# Editing a minibinder against RusA

The binder covers a sheet face of the crossover junction endodeoxyribonuclease RusA from Alphaproteobacteria, where small and hydrophobic side chains lie among arginines and the ends of the chain. All structures and outcomes here are computed predictions, and none comes from an assay.

Target sequence: MVARMITVDLPFPPSVNNLFRNAQKGRVKTERYAEWANVAGWMLKSQKPGRVEGKFALALVVQRKDNRKRDIGNLLKAVEDLLVEHGVIQDDSLAERIHIAWGEAPEGCRVTVGAVS

Starting binder, 92 residues: GNLEIELSFNSPTIDPNDIKKKEVKEVKKEVKSIIKELKKFSRSEATVLKMILEREIRKIEEVKDYKNKKDYDKYLKQLKKLLKKVEKKLNQ

Backbone model:
């Protein structure tokens, strides 16, 4: 339920510039983002993470999957939005400190959130 | 499923201006327990713990009118001890 620190393993997230595209009735999720969010959502729920209430600190470790040059900062948005959607965090604006780095993550990325006062 | 930790020293019920012997006893036990488990922490968990500790230490160090210097110093010492251990782990 409510926790002080939570860690979940998720697939490698899509870049923020690949989440939405323009369509005739406004912006819609890309197929890439929708597929990622569906799989990541099932993985998130299966880990039974609980939730962090209030302000938080967040660490995101992303495992490189290829040799492409990538802006690691673009990999945060999808993860934050997934956590909000599933009630793990209340809102992105409550982040007090964020750390993002390349590293080892068994499913593609690993995110830890911890409550701060 | 990964590590979930109760961090009582980071509880909103802790008043940094009014640290007492009870809070010192509780943080000593918690720090000891966390240090024993630290090898199990992933890098992301250790990083979040570091960020939490840095914030809590900063809040305590900003206190000007603490009620008991002895208990304040002991409490702060425990958090700094844990932070050093966490930093050592992250530098490995």
């Amino acid at each position: 339920m409510v926790a002080r620190m939570i860690t979940v393993d998720l697939p490698f997230p899509p870049s923020v510039n690949n989440l939405f595209r323009n369509a005739q009735k406004g912006r819609v999720k890309t197929e890439r983002y929708a597929e990622w969010a569906n799989v990541a959502g099932w993985m998130l729920k299966s880990q039974k993470p609980g939730r962090v209430e209030g302000k938080f600190a967040l660490a995101l470790v992303v495992q490189r999957k290829d040799n492409r040059k990538r802006d690691i900062g673009n990999l945060l948005k999808a993860v934050e939005d997934l956590l909000v959607e599933h009630g793990v965090i209340q809102d992105d604006s409550l982040a007090e400190r964020i750390h993002i780095a390349w590293g080892e993550a068994p499913e593609g990325c690993r995110v830890t959130v911890g409550a701060v006062s | 499923g990964n590590l979930e930790i109760e961090l009582s020293f980071n509880s909103p019920t802790i008043d940094p201006n009014d640290i007492k012997k009870k809070e010192v006893k509780e943080v000593k036990k918690e720090v000891k327990s966390i240090i024993k488990e630290l090898k199990k922490f992933s890098r992301s968990e250790a990083t979040v713990l570091k960020m939490i500790l840095e914030r809590e230490i900063r809040k305590i160090e900003e206190v000007k009118d603490y009620k008991n210097k002895k208990d304040y110093d002991k409490y702060l010492k425990q958090l700094k001890k844990l932070l050093k251990k966490v930093e050592k782990k992250l530098n490995q």

The binder's second helix supplies most starting contacts, with Val48 resting against target Met5, Leu58, Ala59 and Thr112. Each trial edits the baseline, the best binder so far, and is compared with it. Residues belong to the binder unless marked as the target's.

## Trial 1: arginine 55 to aspartate

The edit is predicted to be harmless, and the baseline stays. On the second helix, Arg55 pairs with target Glu96 and contacts target Val116 and Ser117, but sits near the like-charged target Lys55. Asp55 instead forms a salt bridge with target Arg97, apparently an even trade.

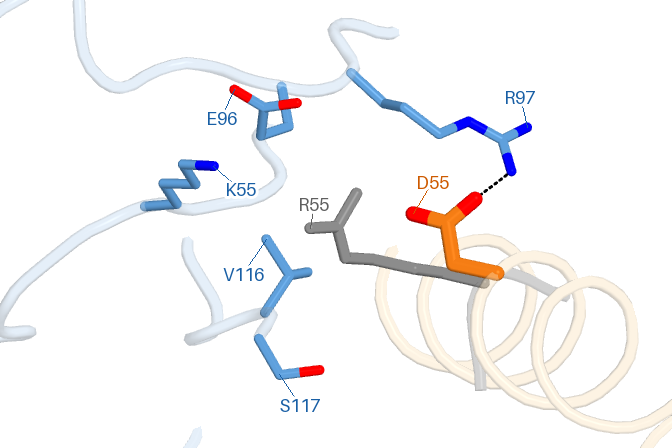
Arginine 55 to aspartate, with the old side chain gray, the new orange, and target Lys55, Glu96, Arg97, Val116 and Ser117 blue. The close-ups each come from a single predicted structure, whose polar contacts are dashed; the text follows the consensus of the predictions, so the two can differ.

## Trial 2: asparagine 10 to serine, glutamate 45 to arginine, leucine 49 to glutamate, arginine 55 to tyrosine

This is a large predicted loss, and the binder cannot be placed reliably. In the baseline, loop residue Asn10 hydrogen-bonds to target Arg4 and Ala115, while helical Glu45 and Leu49 border target Met5. Altered charges around that hydrophobic residue may hurt, but no edit is isolated.

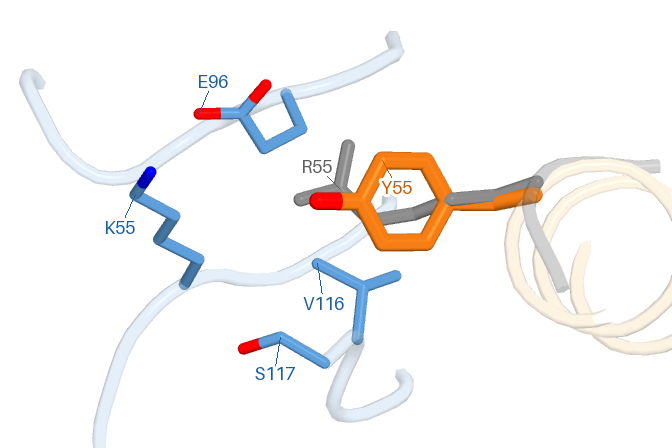
Arginine 55 to tyrosine, with target Lys55, Glu96, Val116 and Ser117.

## Trial 3: glutamate 54 to aspartate

The variant is inferior by the score. Either acid at this helical position forms a salt bridge with target Arg97, so the contacts do not explain the loss. Aspartate, one methylene shorter, may reach with poorer geometry.

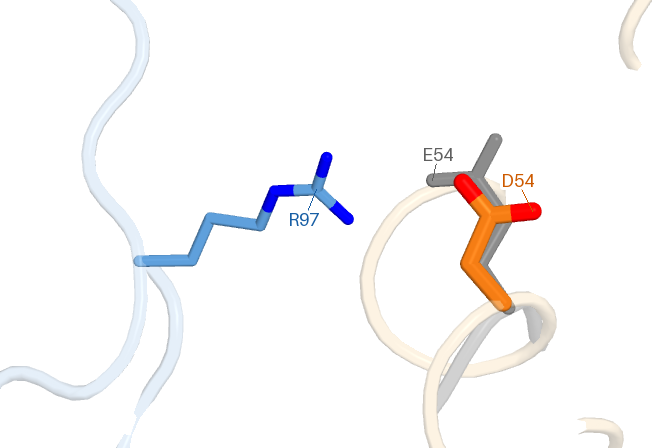
Glutamate 54 to aspartate, with target Arg97.

## Trial 4: leucine 49 to tryptophan

Tryptophan is predicted to destabilize the complex severely, and no dependable binding arrangement emerges. Helical Leu49 only grazes target Met5, but there may be no room for a bulky indole ring.

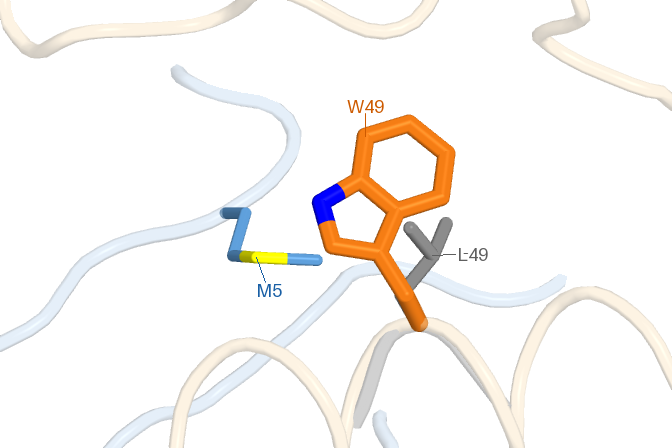
Leucine 49 to tryptophan, overlaid on the earlier pose, with target Met5.

## Trial 5: leucine 3 to phenylalanine, serine 42 to alanine

The pair gives a predicted gain and becomes the baseline. Both loop positions previously made only glancing contact. Now Phe3 lies against target Met5 and Ala42 against target Arg110, so added nonpolar contact at either site could be responsible.

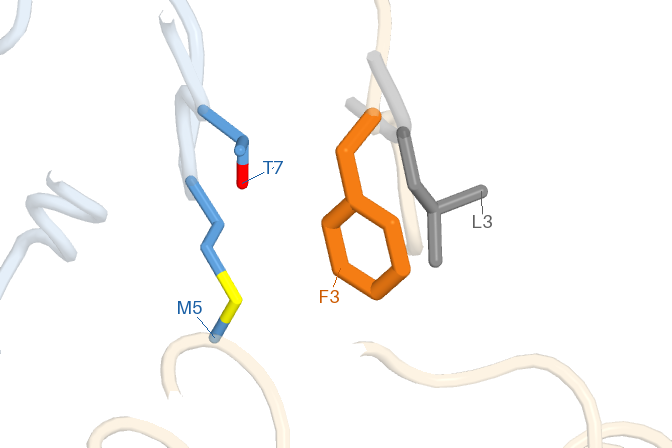
Leucine 3 to phenylalanine, with target Met5 and Thr7.

## Trial 6: asparagine 2 to proline, threonine 47 to isoleucine

These edits are predicted to be harmful. Pro2, in the opening loop, settles against target Gln47, and helical Ile47 keeps threonine's contacts with target Ala59 and His99. Ile5 even gains backbone hydrogen bonds to the target, leaving the loss unexplained.

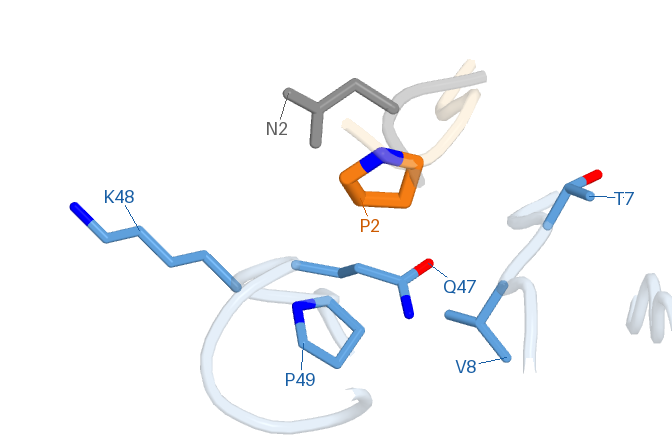
Asparagine 2 to proline, with target Thr7, Gln47 and Lys48.

## Trial 7: glutamate 4 to asparagine, arginine 55 to aspartate

The prediction is essentially unchanged, and neither edit is kept. Strand position 4 remains marginal to the interface. Asp55 again turns to target Arg97, giving up arginine's salt bridge with target Glu96.

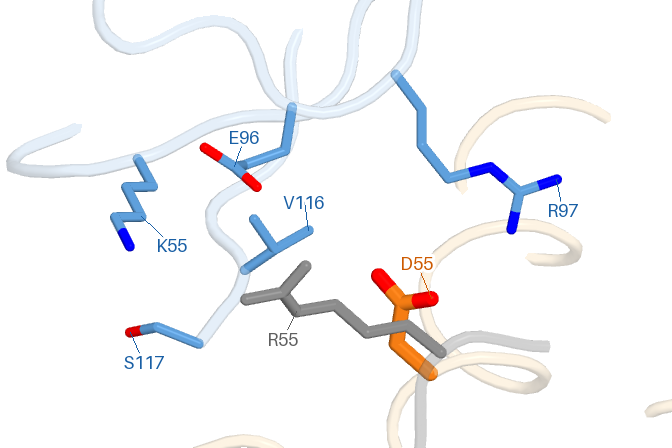
Arginine 55 to aspartate, with target Lys55, Glu96 and Arg97.

## Trial 8: phenylalanine 3 to leucine, arginine 43 to glutamate, threonine 47 to valine, arginine 55 to aspartate

The combination is superior by the score and is carried forward. Restored Leu3 makes a backbone hydrogen bond with target Thr7, replacing phenylalanine's contact with target Met5. On the helix, Glu43 newly reaches target Val61, Val47 still covers target Ala59 and His99, and Asp55 only brushes the target's tail. Less positive charge may suit this arginine-bearing surface, though no single edit can take the credit.

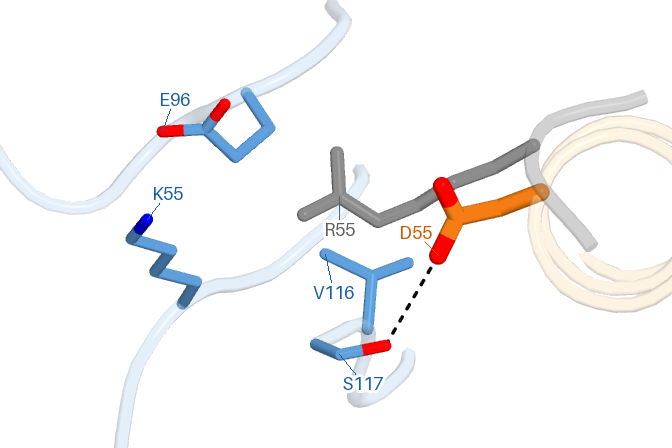
Arginine 55 to aspartate, with target Lys55, Glu96, Val116 and Ser117.

## Trial 9: asparagine 2 to arginine, proline 12 to isoleucine, leucine 49 to phenylalanine, methionine 51 to glutamate

The set is predicted to be neutral, so the baseline stands. Helical Glu51 adds a salt bridge to target Arg97, while Arg2 moves from target Gln47 to target Thr7 and the like-charged target Arg110. Asn10 loses its hydrogen bonds, perhaps offsetting any benefit. Loop residue Ile12 makes no lasting contact, and Phe49, like leucine, skims target Met5.

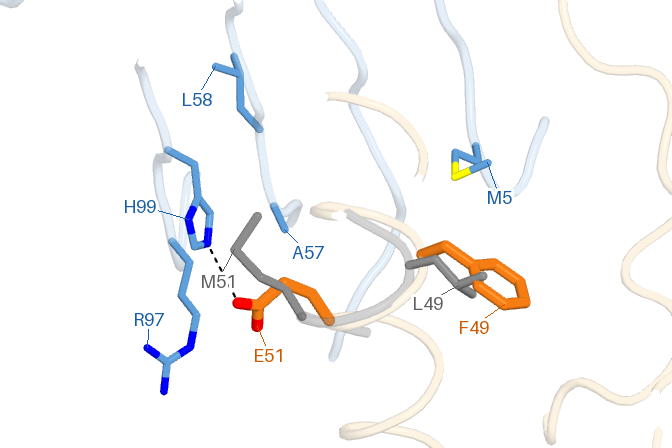
Methionine 51 to glutamate and leucine 49 to phenylalanine, with target Met5, Ala57 and Arg97.

## Trial 10: glutamate 6 to methionine

The variant is level by the score and is not adopted. Strand residue Glu6 only brushes target Arg4 and Met6 finds no steady partner, so little appears to be exchanged.

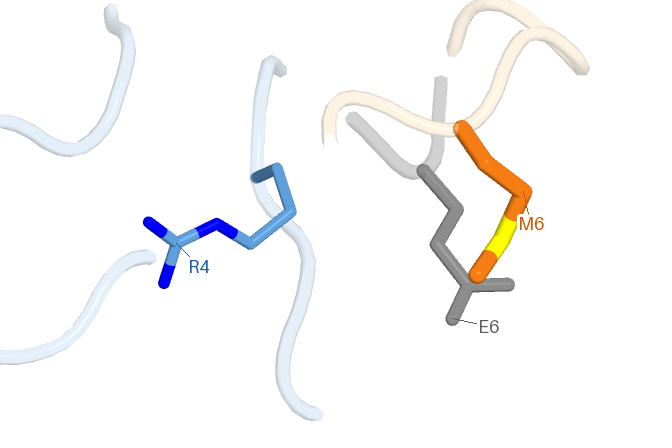
Glutamate 6 to methionine, with target Arg4.

## Trial 11: asparagine 10 to tyrosine, methionine 51 to arginine

A predicted loss follows, and the binder sits differently. Tyr10 gives up asparagine's hydrogen bonds to target Arg4 and Ala115. Arg51 leaves methionine's site on target Ala57 and Arg97, ending up near target Arg110. Lost bonds, charge repulsion or both may be to blame.

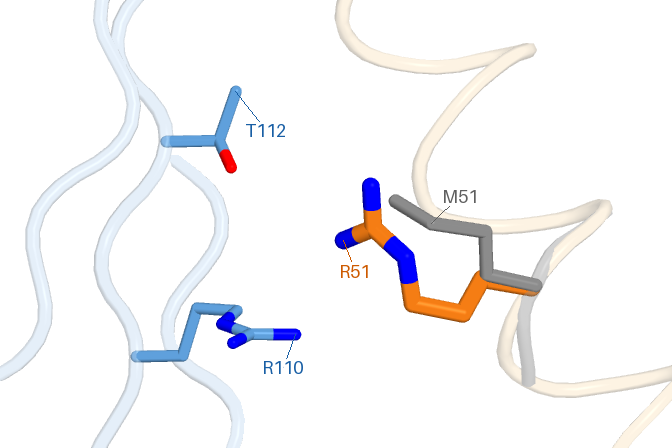
Methionine 51 to arginine, with the old binder overlaid on the new pose, beside target Arg110 and Thr112.

## Trial 12: serine 8 to arginine

This edit is predicted to be helpful and joins the baseline. Neither side chain at this loop position holds the target, so the effect is presumably indirect. Nearby, Glu4 gains a salt bridge with target Arg4, while Leu7 and Asn10 lose contacts with it.

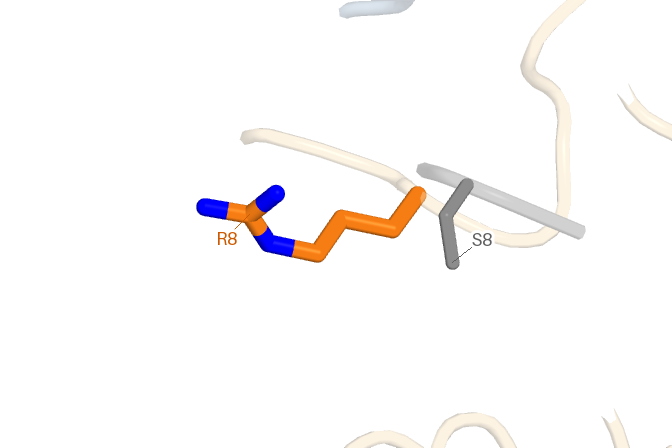
Serine 8 to arginine, with no target residue near enough to draw.

## Trial 13: leucine 3 to phenylalanine, glutamate 4 to aspartate, glutamate 6 to asparagine, asparagine 10 to histidine

Together these are predicted to destabilize the complex. The binder shifts, and positions 3, 4 and 6 release target Thr7, Arg4 and Val2, respectively. His10 loses the bond to target Ala115, and Ile5 and Leu7 lose their backbone pairing with the target. The binder's first strand appears to peel away.

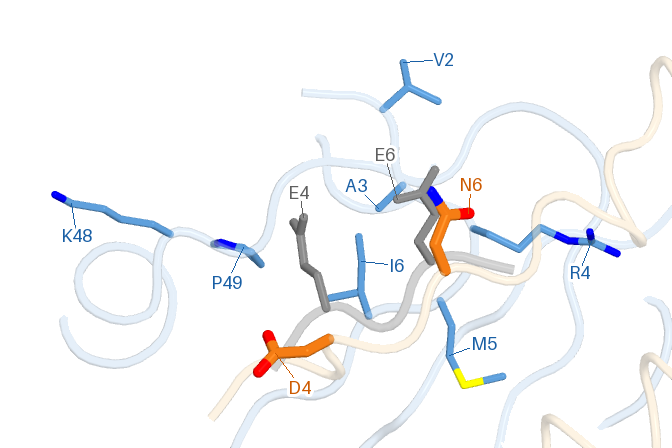
Glutamate 6 to asparagine and glutamate 4 to aspartate, with target Val2, Arg4 and Ile6.

## Trial 14: glutamate 4 to lysine, glutamate 6 to arginine, glutamate 45 to glutamine, aspartate 55 to serine

The group is predicted to be harmless but is not kept. Lys4 and Arg6 disengage, plausibly repelled by target Arg4, and backbone pairing at Ile5 and Leu7 is lost. Ser55 drops aspartate's hydrogen bonds to target Ser117. New contacts from Gln45 to target Met5 and from Asn10 to target Arg4 may compensate.

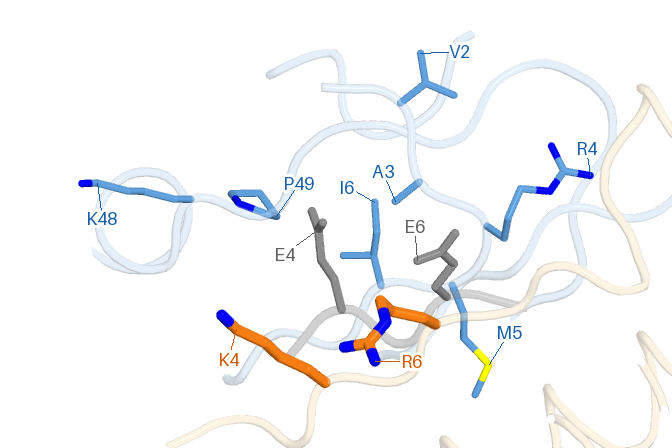
Glutamate 4 to lysine and glutamate 6 to arginine, with target Val2, Arg4 and Ile6.

## Trial 15: serine 44 to lysine, glutamate 45 to arginine, valine 48 to alanine, aspartate 55 to arginine

This variant is far inferior by the score, with no trustworthy placement. Long cations replace helical residues that hydrogen-bond to target Thr112, Thr7 and Ser117, while alanine shrinks the central hydrophobic side chain. Crowding, repulsion and lost packing could all contribute.

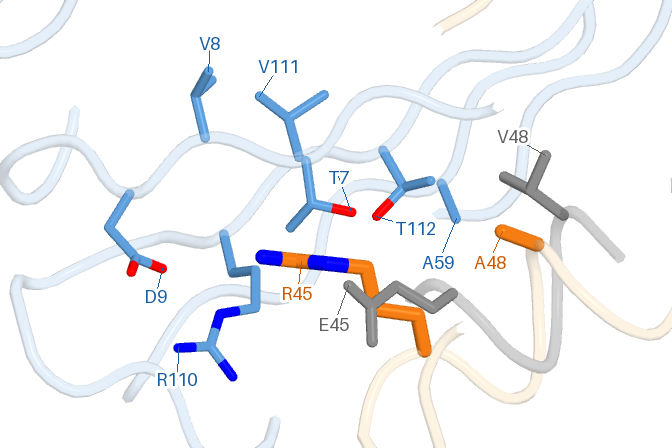
Glutamate 45 to arginine and valine 48 to alanine, overlaid on the earlier pose, with target Thr7, Ala59 and Thr112.

## Trial 16: glutamate 54 to aspartate

The shorter acid is again predicted to be harmful. Its salt bridge with target Arg97 persists and Asp55 joins in, but Leu3, Glu4 and Leu49 lose packing. Reaching the arginine may require an adjustment that loosens other contacts.

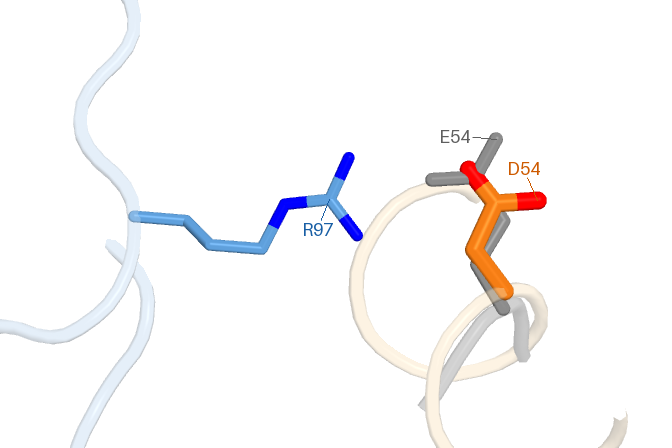
Glutamate 54 to aspartate, with target Arg97.

## Trial 17: glutamate 45 to glutamine

Glutamine is predicted to stabilize the complex and is kept. It preserves the hydrogen bond to target Thr7 and exchanges contact with target Thr112 for target Met5, whose hydrophobic side chain may prefer a neutral neighbor. Elsewhere, Glu6 gains a salt bridge with target Arg4.

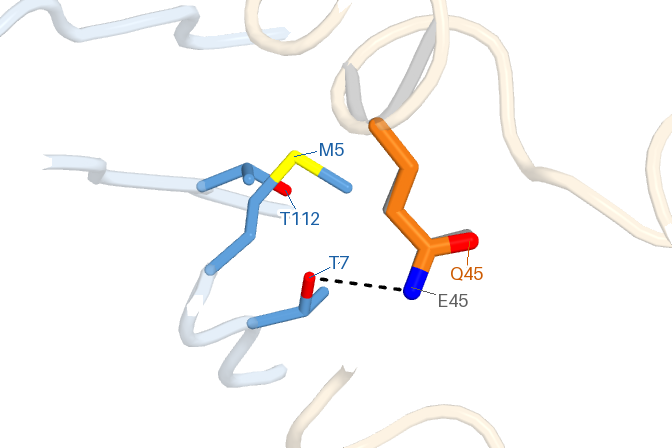
Glutamate 45 to glutamine, with target Met5, Thr7 and Thr112.

## What the predictions favor

The trial 17 design is the best overall, with a confidently modelled interface and a large predicted gain over the start. It carries Arg8, Ala42, Glu43, Gln45, Val47 and Asp55.

Final sequence: GNLEIELRFNSPTIDPNDIKKKEVKEVKKEVKSIIKELKKFAESQAVVLKMILEDEIRKIEEVKDYKNKKDYDKYLKQLKKLLKKVEKKLNQ

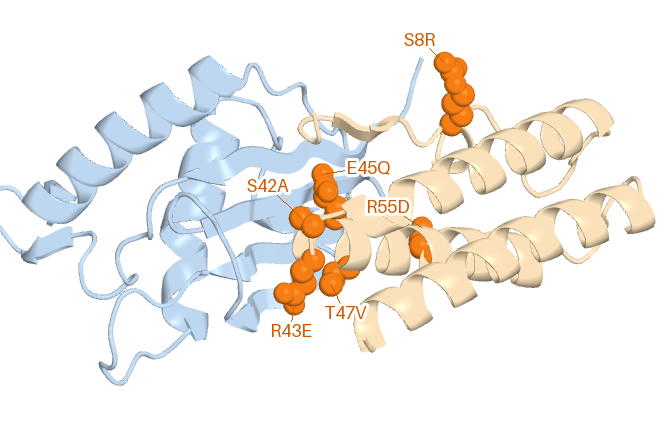
The final complex, with the target pale blue, the binder pale orange and side chains that differ from the start as orange spheres.

The predictions favor a helix that lays moderately sized hydrophobic residues, Val47, Val48, Leu49, Met51 and Ile52, across the sheet around target Met5 and Ala59. Beside them, neutral polar Ser44 and Gln45 suit target Thr112 and Thr7, while position 54 prefers glutamate to aspartate opposite target Arg97.

At the sheet's edge, Leu3, Ile5 and Leu7 pair with the target's backbone, acidic residues at 4 and 6 complement target Arg4, and Asn10 bonds to target Ala115. Some of these contacts can be traded without predicted cost, and position 55 accepts varied side chains. Arginine is favored over serine at 8 despite making no steady contact.

The predictions argue against tryptophan at 49, although phenylalanine is tolerated alongside other edits. On the weaker evidence of combined edits, they also disfavor aromatic rings at 10, shrinking Val48, and long positive side chains at 44, 45 or 51.